Design review of a minibinder against a Flavobacteriales DUF4625 protein

This site on the DUF4625 domain-containing protein from a Flavobacteriales bacterium poses a problem of mixed chemistry. It consists mostly of loops, where phenylalanines lie among acidic side chains, amides and backbone polar groups. A binder has to cover the aromatic rings while leaving their polar neighbors with water or new partners.

Target sequence: MKSLKYILVALLLLAFSCKKEEVDPEFRITLKNTTPTNLQEFQENVMVTIEYQHPEGFMGFSDPDYLSLEIHDSRLTNPDFYHLQPLSPPSQTISIQGKINIEIDSPFRFGNGNSETLTYSLRIQDNKSKWSNTVTTPIITVNK

Starting minibinder, 79 residues: DDLERYLGAQVKIRLRIADGDPVVIIRALRPMSLAPFLKVVEAAVAWLKERYGPDAKIEARVARRKGSDRYVAALRVPR

The two are predicted to dock like this:
């Protein structure tokens, strides 16, 4: 009985803890283009162009085991993670702005209808493990 | 290890969950003949039957881009 009261107090103290997200408000991306938005399954990749800005530069990691790009297909339970090539020399701290062209492998229908719709939600991670904001594509139609 | 690296250089294989259904996605990373690609698909089918039972129904689609030998396969296990 007394140990349960202490467990409840501990849980209540944890509930008051303010955990900050690993999101850097100065690490921003914007969606610039998504093409195509109406495609034949298996045949066409989707090109997404984002612009980024980062006060210390978006460096990425040269190590391919670091997966600094998150893409979430709205039809899937979980996001996918990919490696991004470094955009600036790793030894420099600079404020940079730039474009990244992201080519997503051709989608296809998971069901048996004549078409499906999806969106891609994307964010990228800097070399200090901080995530940008998330951007979401327009609706993409995937045809049989 | 070396076989796994060789296969990873030829194809990309991913497991996804779409509306509760497991889907194995196989993409050729470079042009390859259909016969060796289908061997990878057969291995993936065998793996799915080991995981979900020998009587698991697997809906398989194999396609390629027009004008290329870039094959893609999707193996869905309806739940």
């Amino acid at each position: 009985m007394k140990s349960l009261k202490y467990i409840l107090v501990a849980l209540l103290l944890l509930a008051f803890s303010c955990k900050k997200e690993e999101v850097d408000p100065e690490f921003r991306i914007t969606l610039k283009n998504t093409t195509p938005t109406n495609l034949q399954e298996f045949q066409e990749n989707v090109m997404v162009t984002i612009e980024y800005q980062h006060p210390e530069g978006f460096m990425g990691f040269s190590d391919p085991d670091y997966l600094s790009l998150e893409i979430h297909d709205s039809r899937l339970t979980n996001p996918d993670f990919y490696h991004l090539q470094p955009l600036s020399p790793p030894s420099q701290t600079i404020s940079i702005q730039g474009k990244i062209n992201i080519e997503i492998d051709s989608p296809f229908r998971f069901g048996n209808g004549n078409s499906e719709t999806l969106t891609y939600s994307l964010r990228i991670q800097d070399n200090k493990s901080k995530w940008s904001n998330t951007v979401t594509t327009p609706i993409i139609t995937v045809n049989k | 290890d070396d076989l796994e690296r060789y296969l990873g250089a030829q194809v990309k294989i991913r497991l996804r969950i779409a509306d509760g259904d497991p889907v194995v996605i196989i993409r050729a990373l470079r042009p390859m003949s259909l016969a060796p690609f289908l061997k990878v698909v057969e291995a993936a089918v065998a793996w799915l039957k080991e995981r979900y039972g020998p009587d698991a129904k697997i809906e398989a689609r194999v396609a390629r881009r027009k004008g290329s030998d870039r094959y893609v396969a999707a193996l869905r296990v309806p739940r």

Every structure and effect described here comes from computational prediction, and none has been confirmed by experiment. Each round mutates the template, meaning the best design so far. Mutations are always in the binder, and its partners are identified as target residues.

Round 1 combines Ile17Val in strand 1 with Arg27Glu in strand 2. Ile17 rests against target Thr77 and pairs with its backbone, while Arg27 forms a salt bridge with target Asp105 and hydrogen bonds with Ser106. The pair is computed to be unfavorable and is dropped. Val17 keeps the old contacts, but Glu27 only grazes target Phe108, and the binder shifts. Reversing the charge opposite an aspartate is the likelier cause.

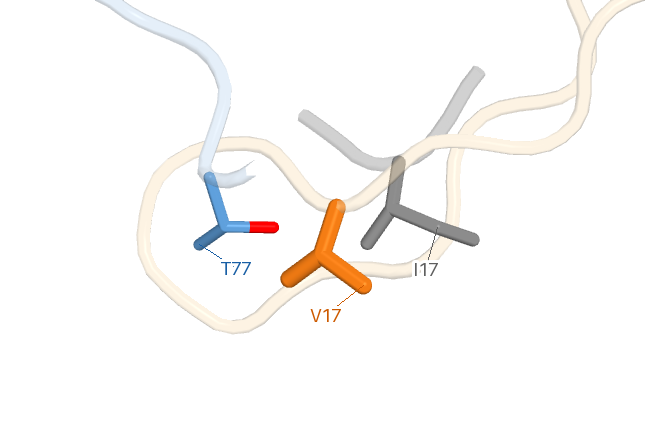
Ile17Val beside target Thr77, with the old side chain in gray, the new one in orange and the target in blue. These views use one predicted model apiece and draw its polar contacts as dashes; the text follows the consensus of the predictions, so the two can differ.

Round 2 makes Ala18Thr in strand 1, Arg27Tyr, and Ala63Gly in strand 3. The old residues meet target Phe110, Asp105 and Phe42, respectively. This set is predicted to be severely damaging, so the template stands. In a shifted pose Thr18 still touches its ring, but Tyr27 and Gly63 hardly reach their partners. The lost salt bridge and lost methyl group may both contribute.

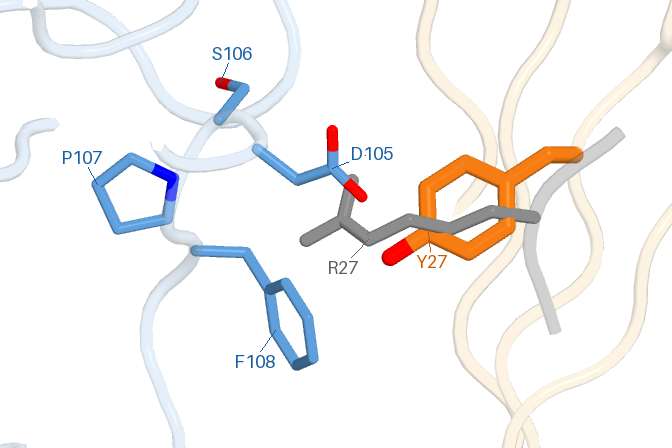
Arg27Tyr with target Asp105, Ser106, Pro107 and Phe108.

Round 3 pairs Ala18Gly, which removes the methyl group against target Phe110, with Val40Leu in helix 2, where valine has no consistent target contact. The modelled interaction gets much weaker, and neither mutation is kept. The binder cannot be placed reliably. Glycine may cost packing and loosen the strand, although the helix mutation could also disturb the fold.

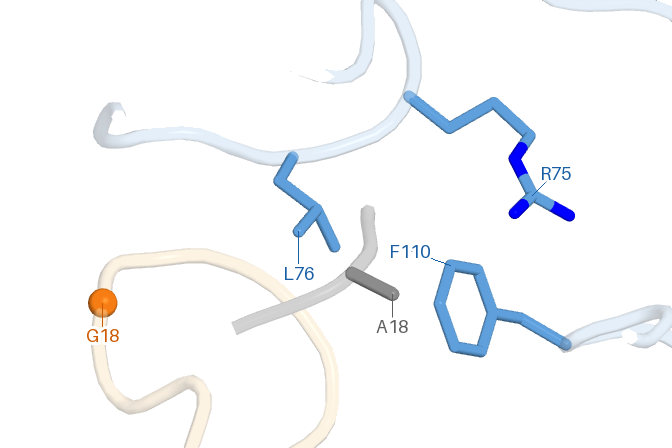
Ala18Gly overlaid on the template's pose, near target Arg75, Leu76 and Phe110.

Round 4 introduces Ala18Val, Arg61Trp and Ala63Tyr. The alanines lie against target Phe110 and Phe42. Arg61, in strand 3, forms a salt bridge with target Glu41, touches Phe42 and bonds to the Arg109 backbone. The variant underperforms badly in silico and is discarded. No dependable arrangement emerges, but two large rings on one strand plausibly crowd the area around target Phe42.

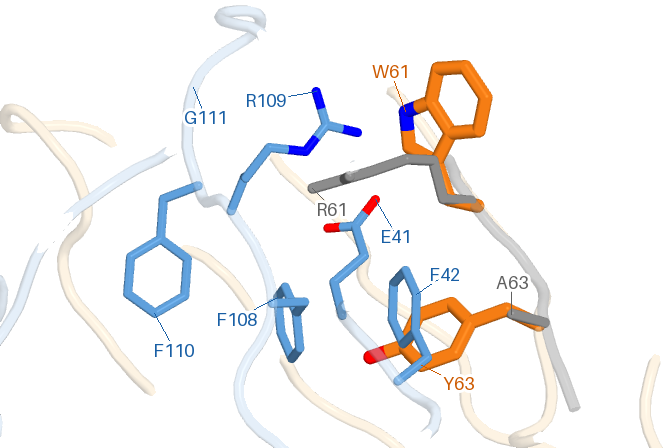
Arg61Trp and Ala63Tyr superimposed on the template's pose, with target Glu41, Phe42 and Phe108 through Gly111.

Round 5 tries Glu59Arg and Arg61Lys in strand 3, where Glu59 just brushes target Asn112 and Arg61 pairs with target Glu41. Together they are predicted to destabilize the complex, and the template stays. Arg59 gains a hydrogen bond to target Asn112 and Lys61 retains the arginine's partners, so the contacts do not explain the loss.

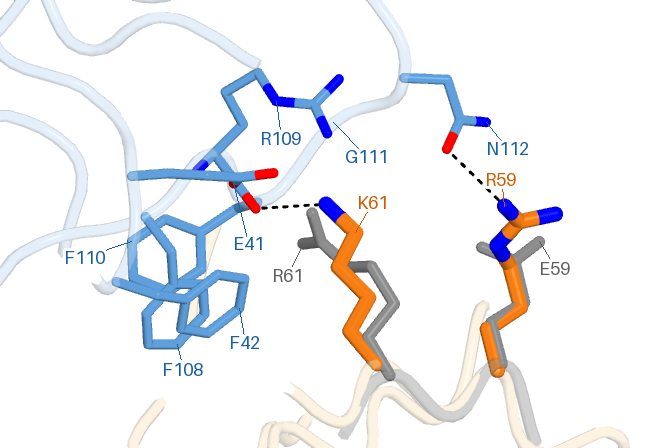
Arg61Lys and Glu59Arg with target Glu41, Phe42 and Phe108 through Asn112.

Round 6 places Ile17Glu and Ala18Pro at the positions touching target Thr77 and Phe110. The combination is computed to be highly unfavorable and is rejected. There is no trustworthy pose to inspect. Proline lacks a backbone NH and fits strands poorly, so it may distort the neighboring backbone pairing, though glutamate could share the blame.

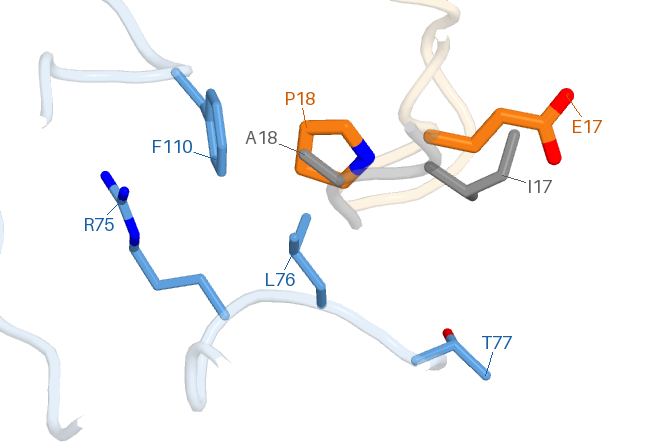
Ala18Pro and Ile17Glu with target Arg75, Leu76 and Thr77.

Round 7 joins Arg27Lys, at the salt bridge to target Asp105, with Glu59Arg, on the fringe of target Asn112. The modelled interaction weakens sharply, leaving the template unchanged. The binder's placement is uncertain. Lysine preserves charge but may miss arginine's hydrogen bonding geometry; Glu59Arg, shared with round 5, is also a suspect.

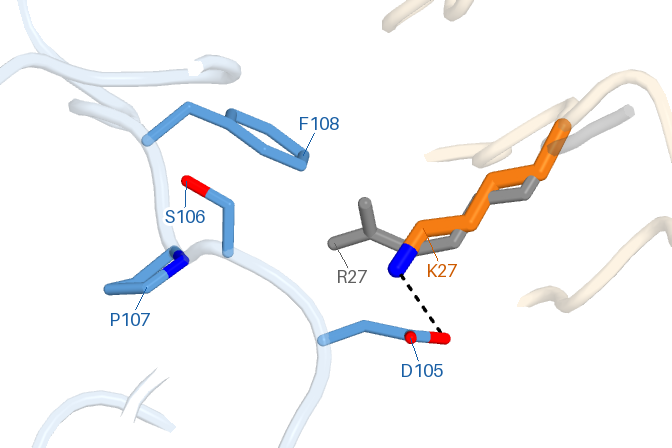
Arg27Lys alongside target Asp105 through Phe108.

Round 8 tests Arg16Met in strand 1 and Arg65Tyr in strand 3. Arg16 touches target Leu76 and pairs with Asp80, while Arg65 hydrogen bonds to target Gln43 and Asn45. The mutations are predicted to be very damaging and are set aside. Met16 keeps only target Leu76, and Tyr65 lies against target Phe42, Asp105 and Ser106. The pose shifts, giving binder Arg14 the bridge to target Asp80 but breaking that of binder Arg27, which may account for part of the loss.

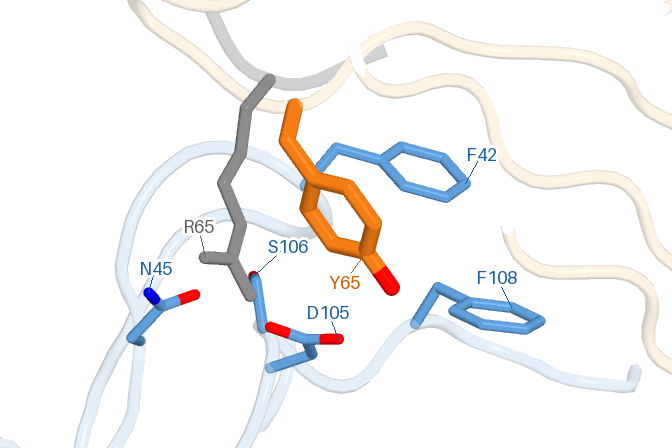
Arg65Tyr with the old binder overlaid on the new pose, among target Phe42, Asn45, Asp105, Ser106 and Phe108.

Round 9 makes Ile25Glu in strand 2 and Lys66Phe in a loop. Ile25 contacts target Phe108, and the Lys66 backbone bonds to target Gln43. The pair is predicted to be tolerated, without a gain that would replace the template. Both contacts survive, Phe66 adds packing against target Gln43, and Glu25 sits near the like charge of target Asp105. Added packing may offset the repulsion.

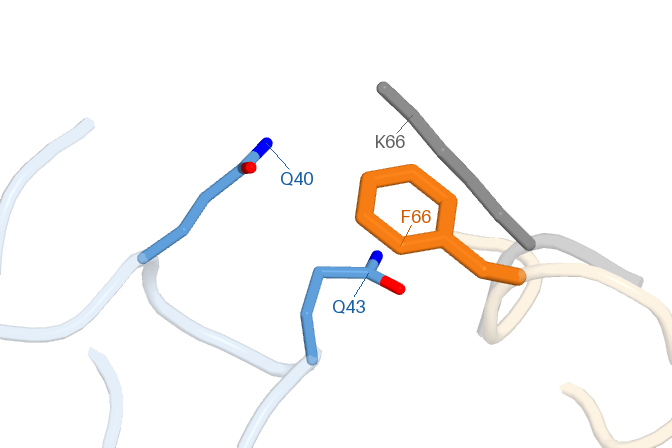
Lys66Phe beside target Gln40 and Gln43.

Round 10 brings together Arg14Lys, Arg16Asp and Arg61Lys. Arg14, in strand 1, has no lasting contact, whereas Arg16 and Arg61 pair with target Asp80 and Glu41. The variant outperforms the template in silico and replaces it. Lys14 takes over the bridge to target Asp80, and Asp16 hydrogen bonds to the backbone of target Thr77 and Asn78 and to the latter's side chain. Lys61 bonds to the backbone of target Arg109 and Gly111. As the pose shifts, binder Arg27 loses some contacts and binder Arg65 pairs with target Asp105. The new polar network on strand 1 plausibly helps, although no mutation is isolated.

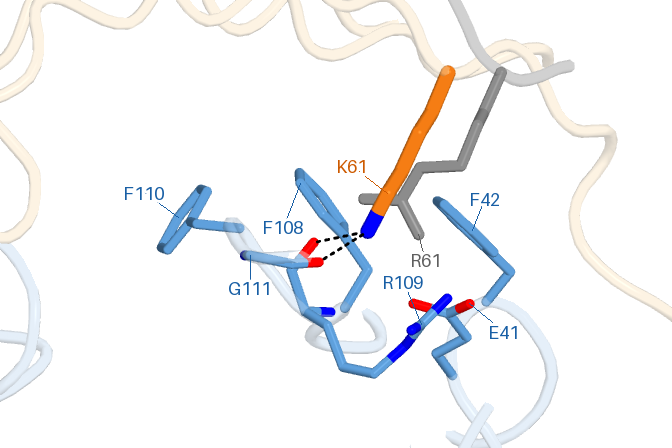
Arg61Lys among target Glu41, Phe42 and Phe108 through Gly111.

Round 11 applies Ala18Val, against target Phe110, and Arg65Leu, at the new bridge to target Asp105. The modelled interaction gets much stronger, and both enter the template. Val18 keeps the ring contact, and Leu65 lies against target Phe42 and Asp105. Binder Arg70 now supplies the salt bridge, while binder Lys66 pairs backbones with target Phe42. Better burial of the two rings is a reasonable explanation. It also suggests that Val18 was not the main trouble in round 4, albeit on a different template.

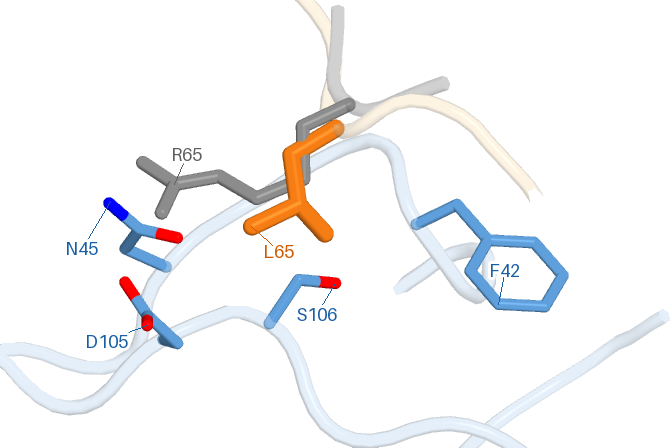
Arg65Leu with target Phe42, Asn45, Asp105 and Ser106.

Round 12 makes Ile17Asp, Lys61Ser and Leu65Met. The old residues engage target Thr77, the Arg109 and Gly111 backbone, and Phe42 and Asp105, respectively. The set is computed to be unfavorable and is not retained. Asp17 preserves the backbone pairing, Ser61 loses regular contact, and Met65 trades target Phe42 for Ser106. Either the missing hydrogen bonds or the reduced ring coverage could be responsible.

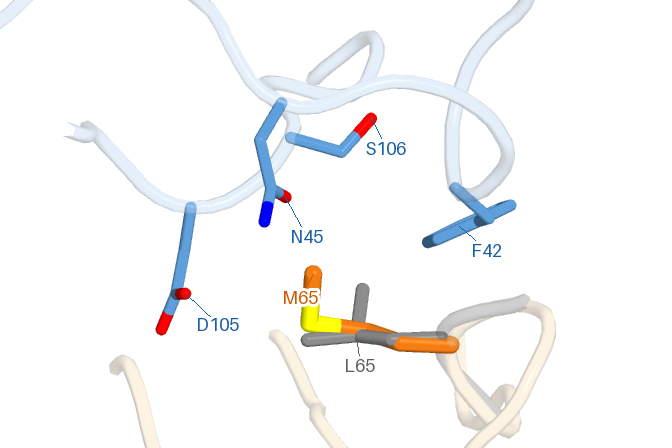
Leu65Met near target Phe42, Asn45, Asp105 and Ser106.

Round 13 combines Ile17Thr, where the backbone bonds to target Thr77, with Gly67Val, at a loop position without a regular partner. The two are predicted to be advantageous and are carried forward. Thr17 keeps the backbone pairing and offers its hydroxyl to target Thr77, while Val67 settles against target Asn45. Each addition may contribute.

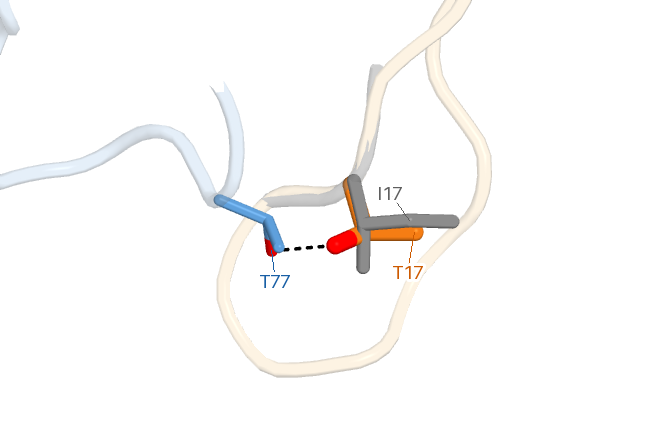
Ile17Thr next to target Thr77.

Round 14 tries Ala63Leu, Ser68His in the loop, and Arg70Tyr in strand 4. Ala63 meets target Phe42, Ser68 skims target Asp105, and Arg70 pairs with that aspartate. These mutations are predicted to destabilize the complex greatly and are dropped. Leu63 still touches the ring and His68 bonds to target Asn45, but Tyr70 has no stable partner. The lost salt bridge is a likely cost, perhaps with crowding at position 63.

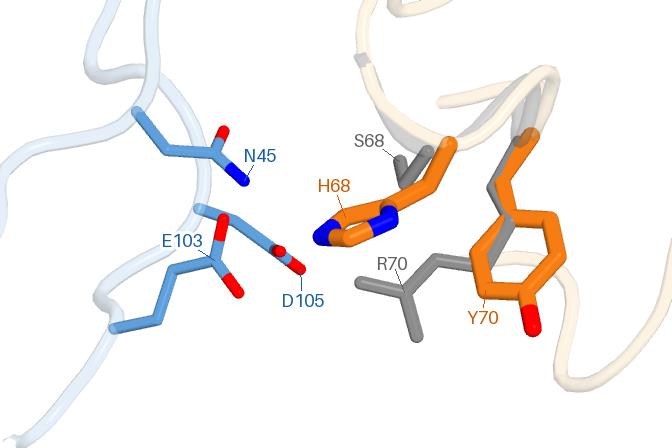
Ser68His and Arg70Tyr with target Asn45, Glu103 and Asp105.

Round 15 introduces Asp16Glu, in the network around target Thr77 and Asn78, and Arg70Glu, at the bridge to target Asp105. The variant underperforms in silico, so the template holds. Glu16 loses target Asn78, binder Thr17 loses its backbone pairing, and Glu70 faces a like charge. Both the extra length and the repulsion probably matter.

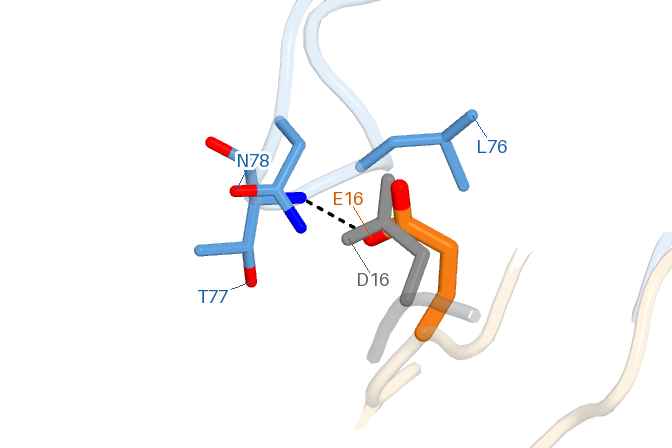
Asp16Glu beside target Leu76, Thr77 and Asn78.

Round 16 makes Ala63Ser and Leu65Tyr, both at residues touching target Phe42. The result is computed to be roughly neutral, and the template is kept. Both replacements maintain the ring contact, and Tyr65 also reaches target Ser106. Binder Lys61 gains target Glu41 and Phe42 but loses Gly111. Continued coverage of the ring may explain the tolerance.

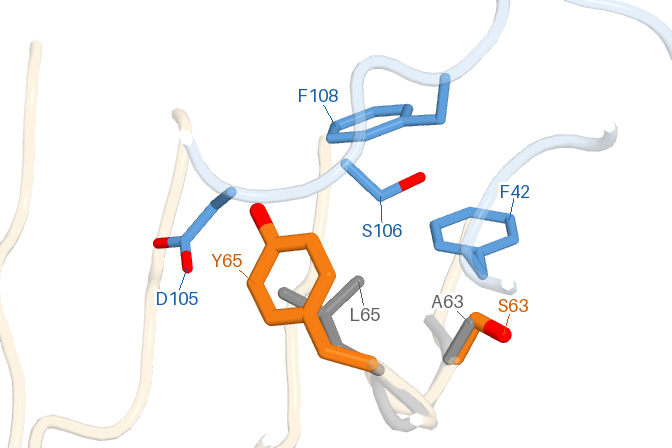
Leu65Tyr and Ala63Ser with target Phe42, Asp105, Ser106 and Phe108.

The best design overall comes from round 13 and far outperforms the start in silico, with a confidently predicted interface. It carries Arg14Lys, Arg16Asp, Ile17Thr, Ala18Val, Arg61Lys, Arg65Leu and Gly67Val.

Final sequence: DDLERYLGAQVKIKLDTVDGDPVVIIRALRPMSLAPFLKVVEAAVAWLKERYGPDAKIEAKVARLKVSDRYVAALRVPR

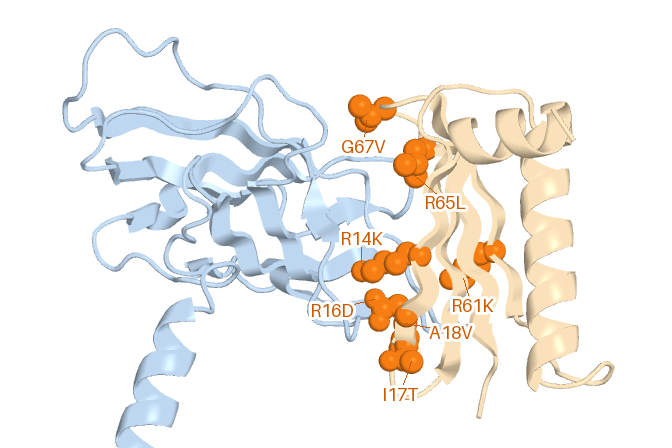
The whole final complex, with the target in pale blue, the binder in pale orange and side chains that differ from the start as orange spheres.

The predictions favor a nonpolar binder face over target Phe42, Phe108 and Phe110, built from Val18, Ile25, Ala63, Leu65, Val72 and Ala74, with Val67 at the edge against target Asn45. Position 63 appears to suit a small side chain, alanine or serine, while position 65 accepts leucine or, alongside Ser63, tyrosine.

Around that face, they favor closely fitted polar groups. Binder Lys14 pairs with target Asp80, and the short Asp16 and Thr17 bond to the target loop at Thr77 and Asn78. Binder Lys61 and Arg76 donate hydrogen bonds to the target backbone from Arg109 to Gly111, and binder positions 17 and 66 pair through their own backbones. Target Asp105 has an arginine partner in every template, finally binder Arg70.

Because mutations always come in groups, these individual preferences remain inferences. Within that limit, the predictions argue against glycine or proline at binder position 18, glycine or bulky residues at 63, serine or tryptophan at 61, lengthening Asp16 to glutamate, and replacing the arginine that serves as the sole salt bridge partner of target Asp105.